Side-chain swaps in a nanobody against a Borreliaceae plasmid partition protein

A glutamate on one helix of the target, a plasmid partition protein from Borreliaceae, meets four residues of the starting nanobody's CDR2 loop at once. The rest of this helical site mixes acidic and basic side chains with exposed nonpolar patches. All structures and binding outcomes described here are computed predictions, not measurements.

Target sequence: MRMIEGYSFYKVSEAQEILKNKFDYKITKSHLRYKLEVFECYIRIGNIMMIPEDFLKYLTLSLVLFKKNEKYKIEIKKEIKEKMPKFRELIKKG

Starting nanobody: QVQLVETGGGLVQPGGSLRLSCTASGFTIKDEIMTWYRQAPGKQRELVAVISPTGRIINYTDSVRGRFTISRDNTKNMVYLQMNSLKPEDTAVYYCNVYFSTSWGQGTQVTVSS

This is the structural model for those sequences.
């Protein structure tokens, strides 16, 4: 876990572990990377996907709480897109 | 210092209404996904409602859908739960929280009884 100005950022393996421990939700790294691409909920630095905790929260709304209800997917992607500039700026500073 | 305080609970007859309030202090809720949970005696705490920072994403557990309304006022740093058509099964302590947080306030008791 990396922390920048009080915001947490995770690698894919750490996000996988959070899903397992917090929600008892088992997902392979390969499938998790696919979902991260679908929702565009990461920032790439070199070869590493960095996942803001805020984006992981949105992903869990889709995967765990709403049980993949497609109605919310578009709205989740919109909220992620609106927040993305803040997290790109935080990554630059850190 | 970081605190969420739930108010507005009470005793109400079946079919009645209550409005719960959640006041946040020590942090701003404007960028947080906010939730209401409830816990009845002898049961596990269960999610009731969730609202995204913009209010664009709102969902409810099935047993309250159409009866409860979650809302937020980011300028007042508050979250609300309007509860209509209350049933005895809604009797519980109600908690608001930031999504992912495991730190719980004292909650507010709602009792629905004839």
């Amino acid at each position: 876990m990396r922390m920048i100005e009080g915001y947490s950022f995770y690698k894919v393996s750490e996000a996988q572990e959070i899903l397992k421990n917090k929600f008892d939700y088992k997902i392979t790294k390969s499938h998790l990377r696919y979902k991260l691409e679908v929702f565009e909920c990461y920032i790439r630095i070199g070869n590493i996907m960095m996942i803001p905790e805020d984006f992981l929260k949105y992903l869990t709304l889709s995967l765990v709480l709403f049980k993949k209800n497609e109605k919310y997917k578009i709205e989740i992607k919109k909220e992620i897109k609106e927040k993305m500039p803040k997290f790109r700026e935080l990554i630059k500073k850190g | 210092q970081v605190q969420l305080v739930e108010t507005g609970g009470g005793l109400v007859q079946p079919g009645g209404s209550l409005r719960l309030s959640c006041t946040a202090s020590g942090f701003t809720i404007k960028d947080e996904i906010m939730t209401w949970y409830r816990q009845a005696p002898g049961k596990q705490r269960e999610l009731v409602a969730v609202i995204s920072p913009t209010g664009r994403i709102i969902n409810y557990t099935d047993s309250v859908r159409g009866r409860f309304t979650i809302s937020r006022d980011n300028t007042k740093n508050m979250v609300y739960l309007q509860m209509n058509s209350l049933k005895p099964e809604d009797t519980a302590v109600y908690y608001c929280n930031v999504y992912f947080s495991t730190s719980w306030g004292q909650g507010t008791q709602v009792t629905v009884s004839s």

Numbering is sequential along each chain and follows no antibody scheme. The glutamate, target Glu79, takes hydrogen bonds from binder Ser52 and Thr54, forms a salt bridge with binder Arg56 and lies against binder Ile57. In CDR3, Tyr99 covers target Lys57, Leu61 and Leu65, while Phe100 sits by target Lys22, Phe23 and Leu56. In CDR1, Glu32 pairs with target Lys57. This design is the first running best.

(1) The predicted outcome of E32Y, S52K and R56H for engagement of the target is a large loss. The variant cannot be placed reliably, so only the old contacts offer an explanation. Glu32 pairs with target Lys57, and Arg56 with target Glu75, Glu79 and Glu82, and neither replacement is likely to keep those salt bridges. Lysine may also be too long for the space that Ser52 occupies.

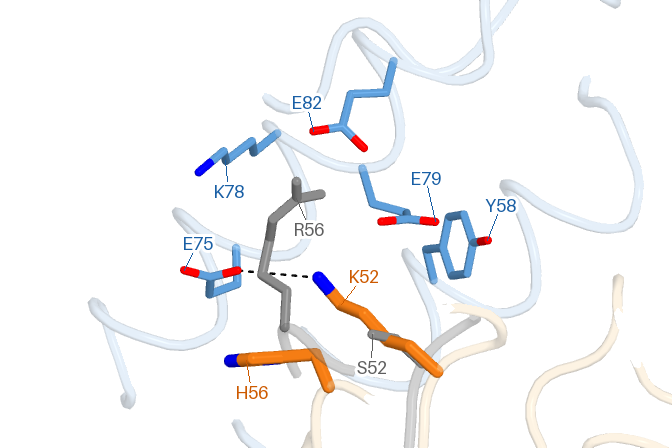
R56H and S52K are shown by target Tyr58, Glu75, Glu79 and Glu82, with old side chains gray, new ones orange and target residues blue. In every panel, a dashed line is a polar contact in that particular model; a bond that most other predictions lack is treated as absent in the text.

(2) The binder carrying D31E, V50A and Y99F is predicted to underperform the running best by a wide margin. Ala50 in CDR2 no longer reaches target Phe66, and Phe99 lacks the hydroxyl that bonds to target Thr60. Glu31 in CDR1 trades a backbone hydrogen bond to target Lys83 for a salt bridge with Lys86. Binder Ser52 also loses its bond to target Glu79, so the cost may be spread over several positions.

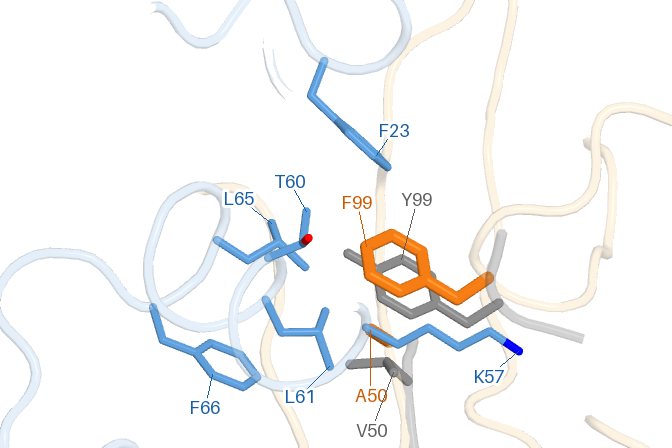
Y99F and V50A are shown with target Phe23, Thr60, Leu61, Leu65 and Phe66.

(3) In brief, predicted binding with I33D, S52Q, T54V and N59V is far worse. No dependable complex emerges. Asp33 puts a charge where isoleucine rests against target Lys57 and Tyr58, and the swaps at 52 and 54 remove both hydroxyls that bond to target Glu79. Either change could be costly, and the effect of replacing Asn59, beside target Phe66 and Tyr72, cannot be separated from them.

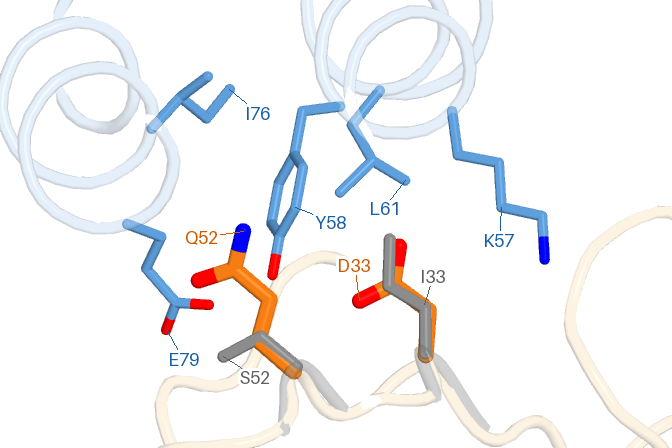
I33D and S52Q are laid onto the earlier design's pose, near target Lys57, Tyr58 and Glu79.

(4) With D31N, I57D and F100L in place, the running best is expected to remain by far the better binder. The variant's position on the target is uncertain. Binder Ile57 normally sits among target Tyr58, Phe66, Tyr72 and Ile76, with Glu75 and Glu79 alongside, so aspartate would face both nonpolar surfaces and like charges. Leu100 also gives up the ring that lies against target Phe23.

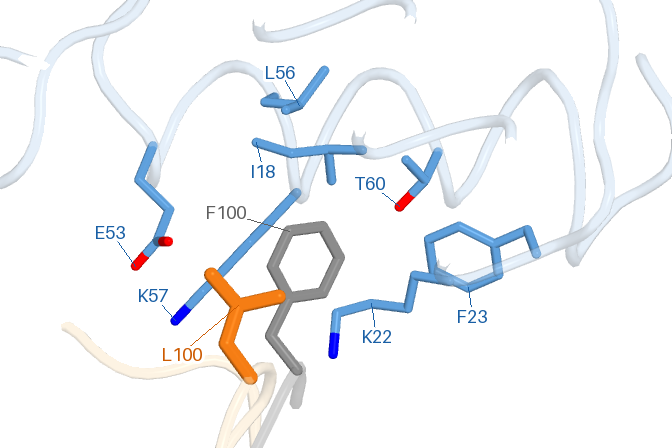
F100L is laid onto the earlier design's pose, among target Lys22, Phe23, Leu56 and Lys57.

(5) For the variant with V50L, P53H, N59M and T102E, the computed result is a gain in binding over the running best. Where proline only grazes the surface, His53 hydrogen-bonds to target Tyr58 and Glu79 and leans on Lys83. Glu102 in CDR3 adds a salt bridge to target Lys22. Leu50 contacts target Leu61 instead of Phe66, and Met59 covers target Leu65 and Phe66, a patch that should suit its nonpolar chain. No single swap can be credited, and all four are carried forward.

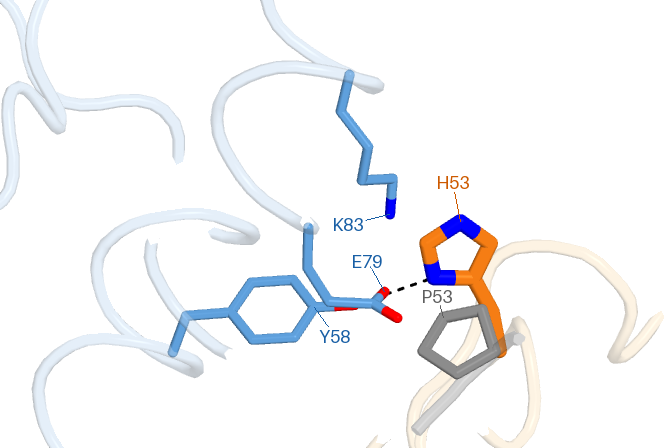
P53H is shown with target Tyr58, Glu79 and Lys83.

(6) The modelled outcome of R56V, I58S and F100W is a loss of binding. Val56 makes no lasting contact, giving up salt bridges to target Glu79 and Glu82, and Ser58 loses a backbone hydrogen bond to target Tyr72. Between them, binder Ile57 parts from target Tyr58, Leu61 and Phe66. Trp100 adds contact with target Ile18 and a hydrogen bond to Thr60, which suggests that the cost lies in CDR2.

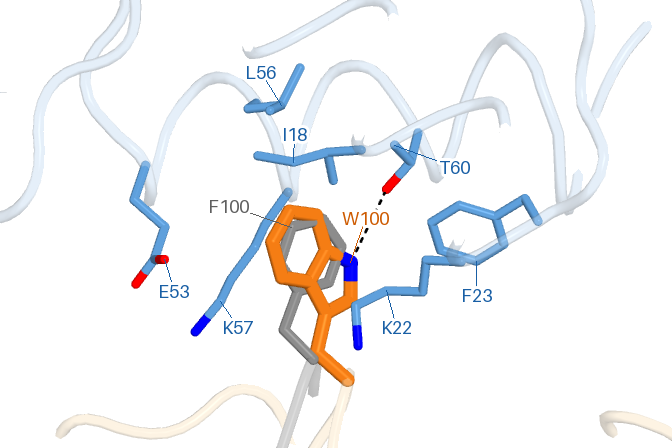
F100W is shown with target Ile18, Lys22, Phe23 and Thr60.

(7) The binder carrying L50K, I57V and M59I is predicted to fall far short of the running best. The shorter Val57 loses target Tyr58, Leu61, Phe66 and Tyr72, while Ile59 exchanges target Leu65 for Leu61. Lys50 brings a charged side chain against target Leu61 and Leu65. Thinner packing and a charge on a nonpolar patch are both plausible causes.

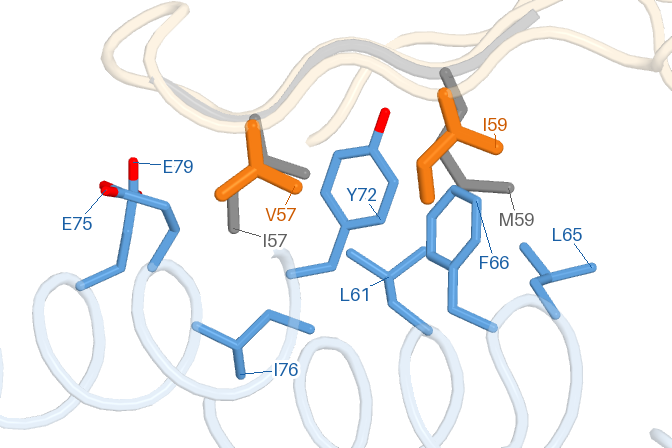
I57V and M59I are shown with target Leu61, Leu65, Phe66, Tyr72 and Ile76.

(8) Summed up, I33V, T54S, I58L and Y99S make predicted binding much worse. The variant has no trustworthy placement. The most drastic change is at binder position 99, where serine cannot replace a ring that spans target Phe23, Lys57, Leu61 and Leu65 and carries a hydroxyl out to Thr60. The three milder swaps may also contribute.

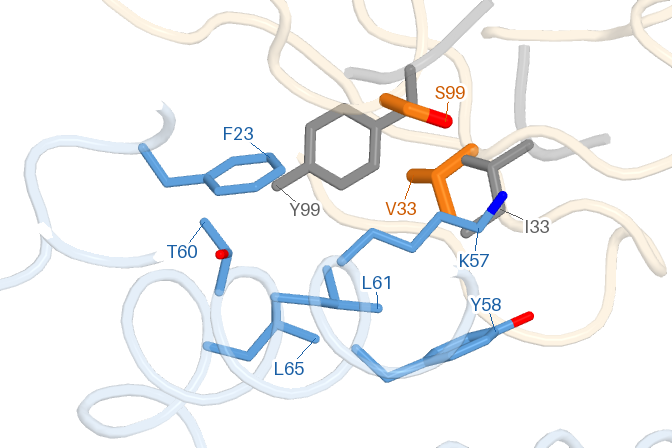
Y99S and I33V are shown with target Lys57, Tyr58, Thr60 and Leu61.

(9) If S52N, T54Y and R56Y are made, the running best is expected to bind much better than the variant. The hydrogen bonds from positions 52 and 54 to target Glu79 disappear, as do the salt bridges from position 56, and Tyr54 lies against target Lys83 instead. Binder Glu32 also loses target Lys57. New nonpolar contacts from framework Leu47 and CDR2 Met59 apparently do not make up for this polar network.

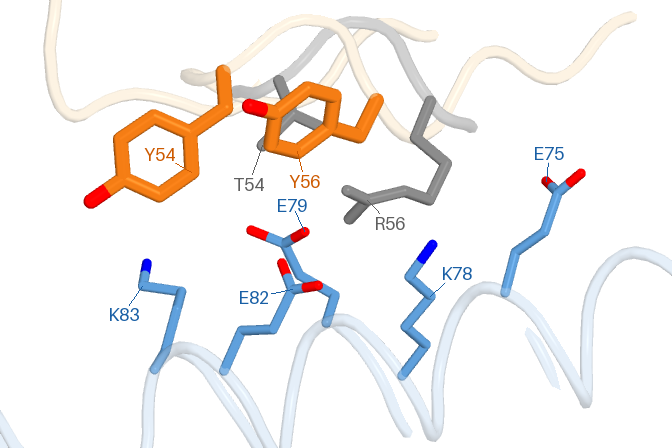
R56Y and T54Y are shown with target Glu75, Glu79, Glu82 and Lys83.

(10) For the variant with D31R, I33Y, T54Q and R56S, computed binding shows a large loss relative to the running best. Tyr33 gains a hydrogen bond to target Tyr58, but binder positions 52, 53, 54 and 56 all stop bonding to target Glu79. Arg31 leaves target Lys83 and Lys86, perhaps through charge repulsion, and only brushes residues near the target's N-terminus.

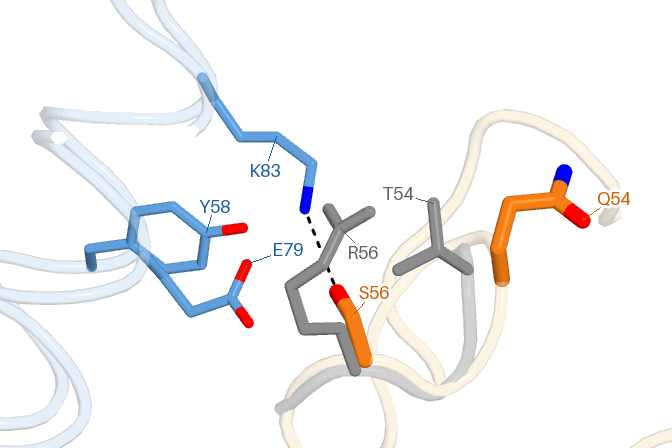
R56S and T54Q are shown by target Tyr58, Glu79 and Lys83, with the old binder laid onto the new pose.

(11) The predicted outcome of H53P, M59N and Y99F is essentially no change in binding, and the running best stays. Pro53 gives up hydrogen bonds to target Tyr58 and Glu79, Asn59 loses target Leu65, and Phe99 keeps most of its packing without the bond to target Thr60. The contacts do not explain why these losses cost so little. Leu50 and Glu102 remain, so they may account for much of the gain in variant 5.

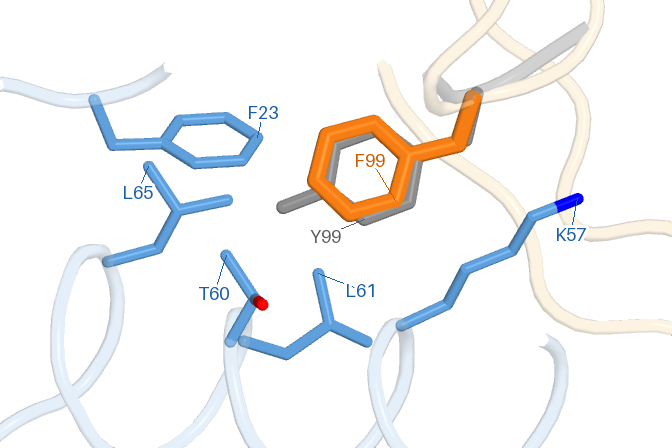
Y99F is shown with target Phe23, Lys57, Thr60, Leu61 and Leu65.

(12) The binder carrying H53R, T54S and F100W is predicted to outperform the running best. Arg53 forms salt bridges with target Asp54 and Glu79 while lying along Tyr58 and Lys83, and Ser54 keeps the hydrogen bond to target Glu79. The larger ring of Trp100 reaches target Ile18, and its NH group offers target Thr60 a hydrogen bond that phenylalanine cannot. Arg53 and Trp100 are both plausible contributors, though neither is isolated. All three swaps are carried forward.

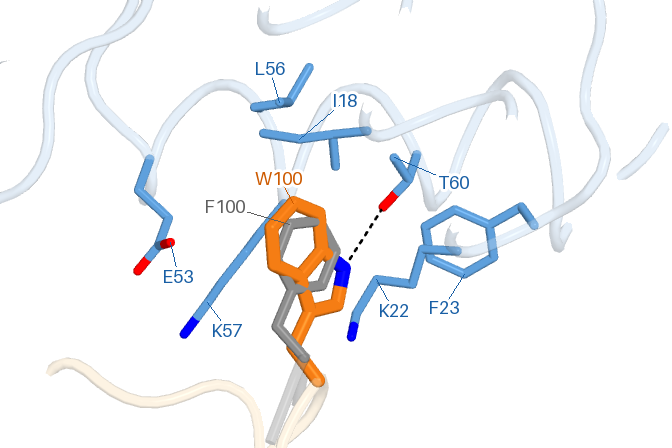
F100W is shown among target Ile18, Phe23, Glu53, Leu56 and Thr60.

(13) In short, the prediction for L50K, R56N and W100L is far weaker binding. No reliable arrangement of the complex is found. Each swap has a likely cost: Lys50 places a charge by target Leu61, Asn56 cannot form salt bridges with target Glu79 and Glu82, and Leu100 offers less surface and no side-chain donor for target Thr60.

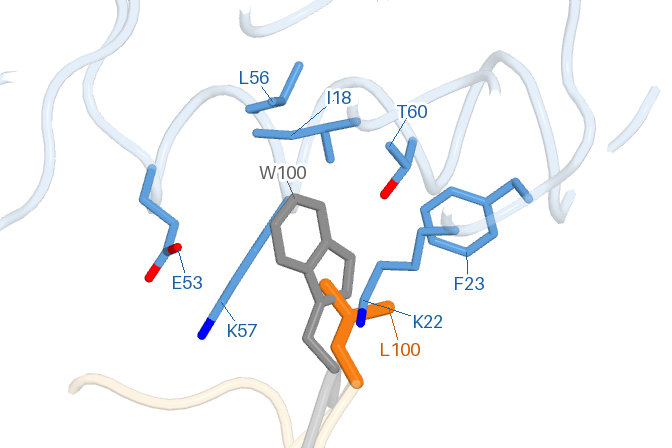
W100L is laid onto the earlier design's pose, near target Ile18, Phe23, Leu56 and Thr60.

(14) With L50V, R53P, S54T and W100F, which restore four starting residues, the running best is expected to be the better binder. Pro53 loses the salt bridges to target Asp54 and Glu79, Phe100 loses target Ile18 and the hydrogen bond to Thr60, and Val50 only skims target Leu61. Thr54 still bonds to target Glu79, so the other three swaps are the likelier causes.

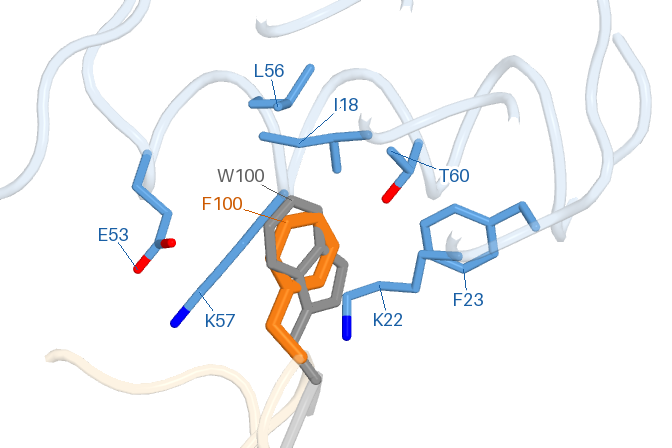
W100F is shown with target Ile18, Lys22, Phe23 and Thr60.

(15) For the variant with I33L, R56I and Y99N, the modelled result is a steep drop in binding. Its placement is unresolved. Ile56 removes the positive charge facing target Glu79 and Glu82, and Asn99 removes the ring covering target Leu61 and Leu65. These probably matter more than the change of shape at position 33, which lies against target Lys57, Tyr58 and Leu61.

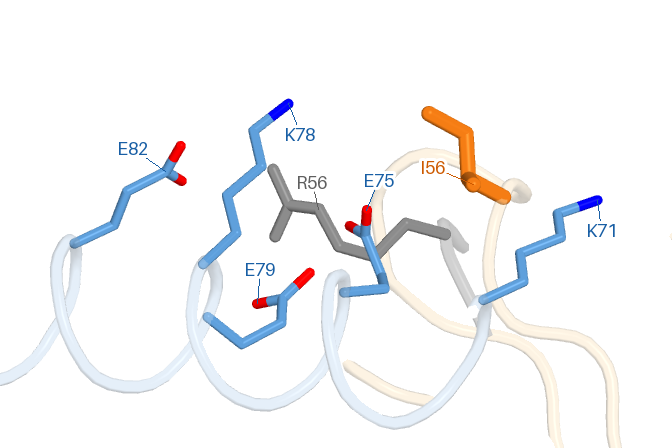
R56I is shown with target Glu75, Lys78, Glu79 and Glu82.

(16) The computed outcome of S52E, R56P and Y99F for engagement of the target is a large loss. Glu52 bonds to target Tyr58 and Lys83 but no longer to Glu79, and Pro56 touches target Glu79 without a salt bridge. CDR2 thus becomes more negative opposite an acidic surface, which is probably unfavorable. Phe99 stays packed but loses the bond to target Thr60, and CDR1 loses its salt bridges to target Lys57 and Lys83.

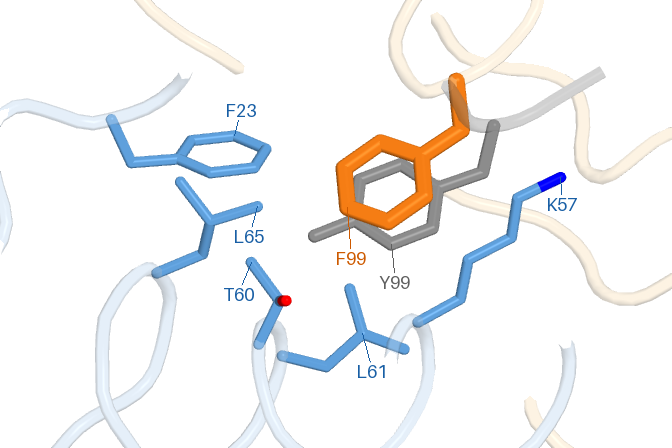
Y99F is shown beside target Phe23, Lys57, Thr60, Leu61 and Leu65.

(17) The binder carrying R53H, G55S, I58L and E102G is predicted to underperform the running best. His53 hydrogen-bonds to target Tyr58, Glu79 and Glu82 but lacks arginine's salt bridges, and Gly102 gives up the pairing with target Lys22. Ser55 makes no persistent contact, while Leu58 makes a backbone hydrogen bond to target Tyr72. The lost charge pairs are the most likely explanation.

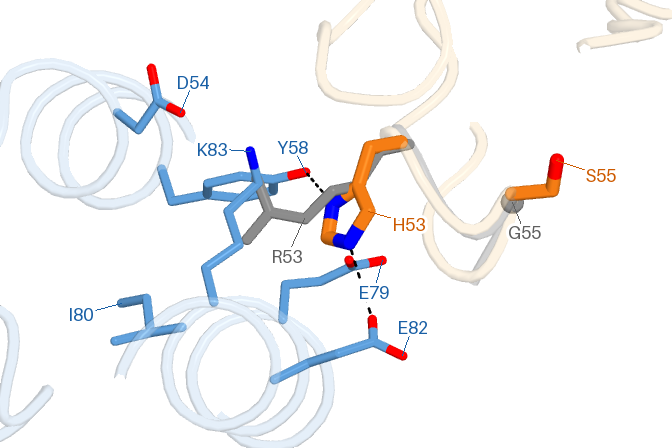
R53H and G55S are shown with target Asp54, Tyr58, Glu79, Glu82 and Lys83.

(18) Taken together, E32Q, R56N, I58L and Y99G leave predicted binding far worse. The variant settles into no credible pose. Gln32 and Asn56 neutralize the partners of target Lys57, Glu79 and Glu82, and Gly99 removes the whole side chain from the target's Leu61 and Leu65 patch, so all three loops probably lose support.

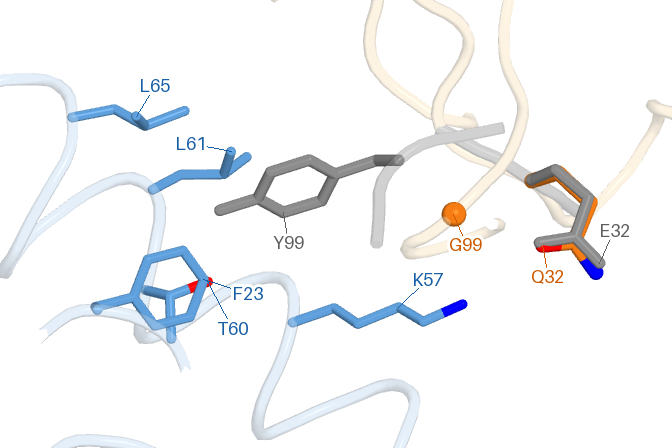
Y99G and E32Q are laid onto the earlier design's pose, near target Lys57, Thr60, Leu61 and Leu65.

The best design overall is variant 12, which differs from the start by V50L, P53R, T54S, N59M, F100W and T102E. It is predicted to bind far better than the starting nanobody, and its interface is modelled with confidence.

Final nanobody: QVQLVETGGGLVQPGGSLRLSCTASGFTIKDEIMTWYRQAPGKQRELVALISRSGRIIMYTDSVRGRFTISRDNTKNMVYLQMNSLKPEDTAVYYCNVYWSESWGQGTQVTVSS

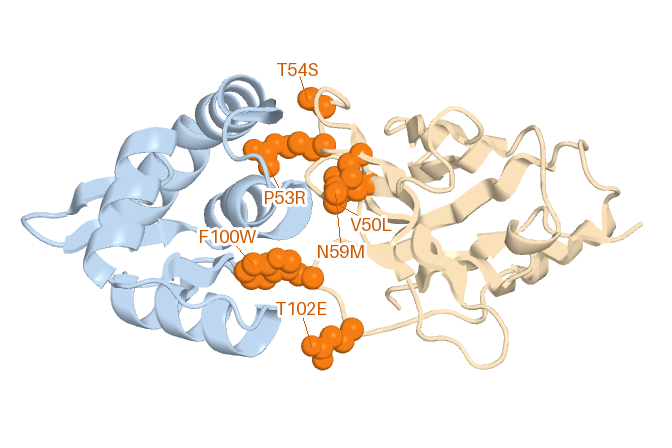
The whole final complex is shown with the target pale blue, the binder pale orange and side chains that differ from the start as orange spheres.

Because every variant combines several swaps, the preferences of single positions are inferences. Around target Asp54, Glu79 and Glu82, the predictions favor positive charge and small hydrogen-bond donors on the binder: arginine at 53 and 56, serine at 52, and serine or threonine at 54. Across target Tyr58, Leu61, Leu65 and Phe66, they favor nonpolar binder residues, namely Ile33, Leu50 and Ile57, with Met59 apparently more replaceable. In CDR3 they favor two aromatic rings, with tyrosine at 99 (phenylalanine is tolerated in one combination) and tryptophan or phenylalanine at 100. Binder Asp31, Glu32 and Glu102 complete the interface by pairing with target Lys83, Lys57 and Lys22, respectively. The predictions disfavor binders that lose Arg56, enlarge Ser52, shorten Ile57, put a charge at 33, 50 or 57, or give up the ring at 99 or 100.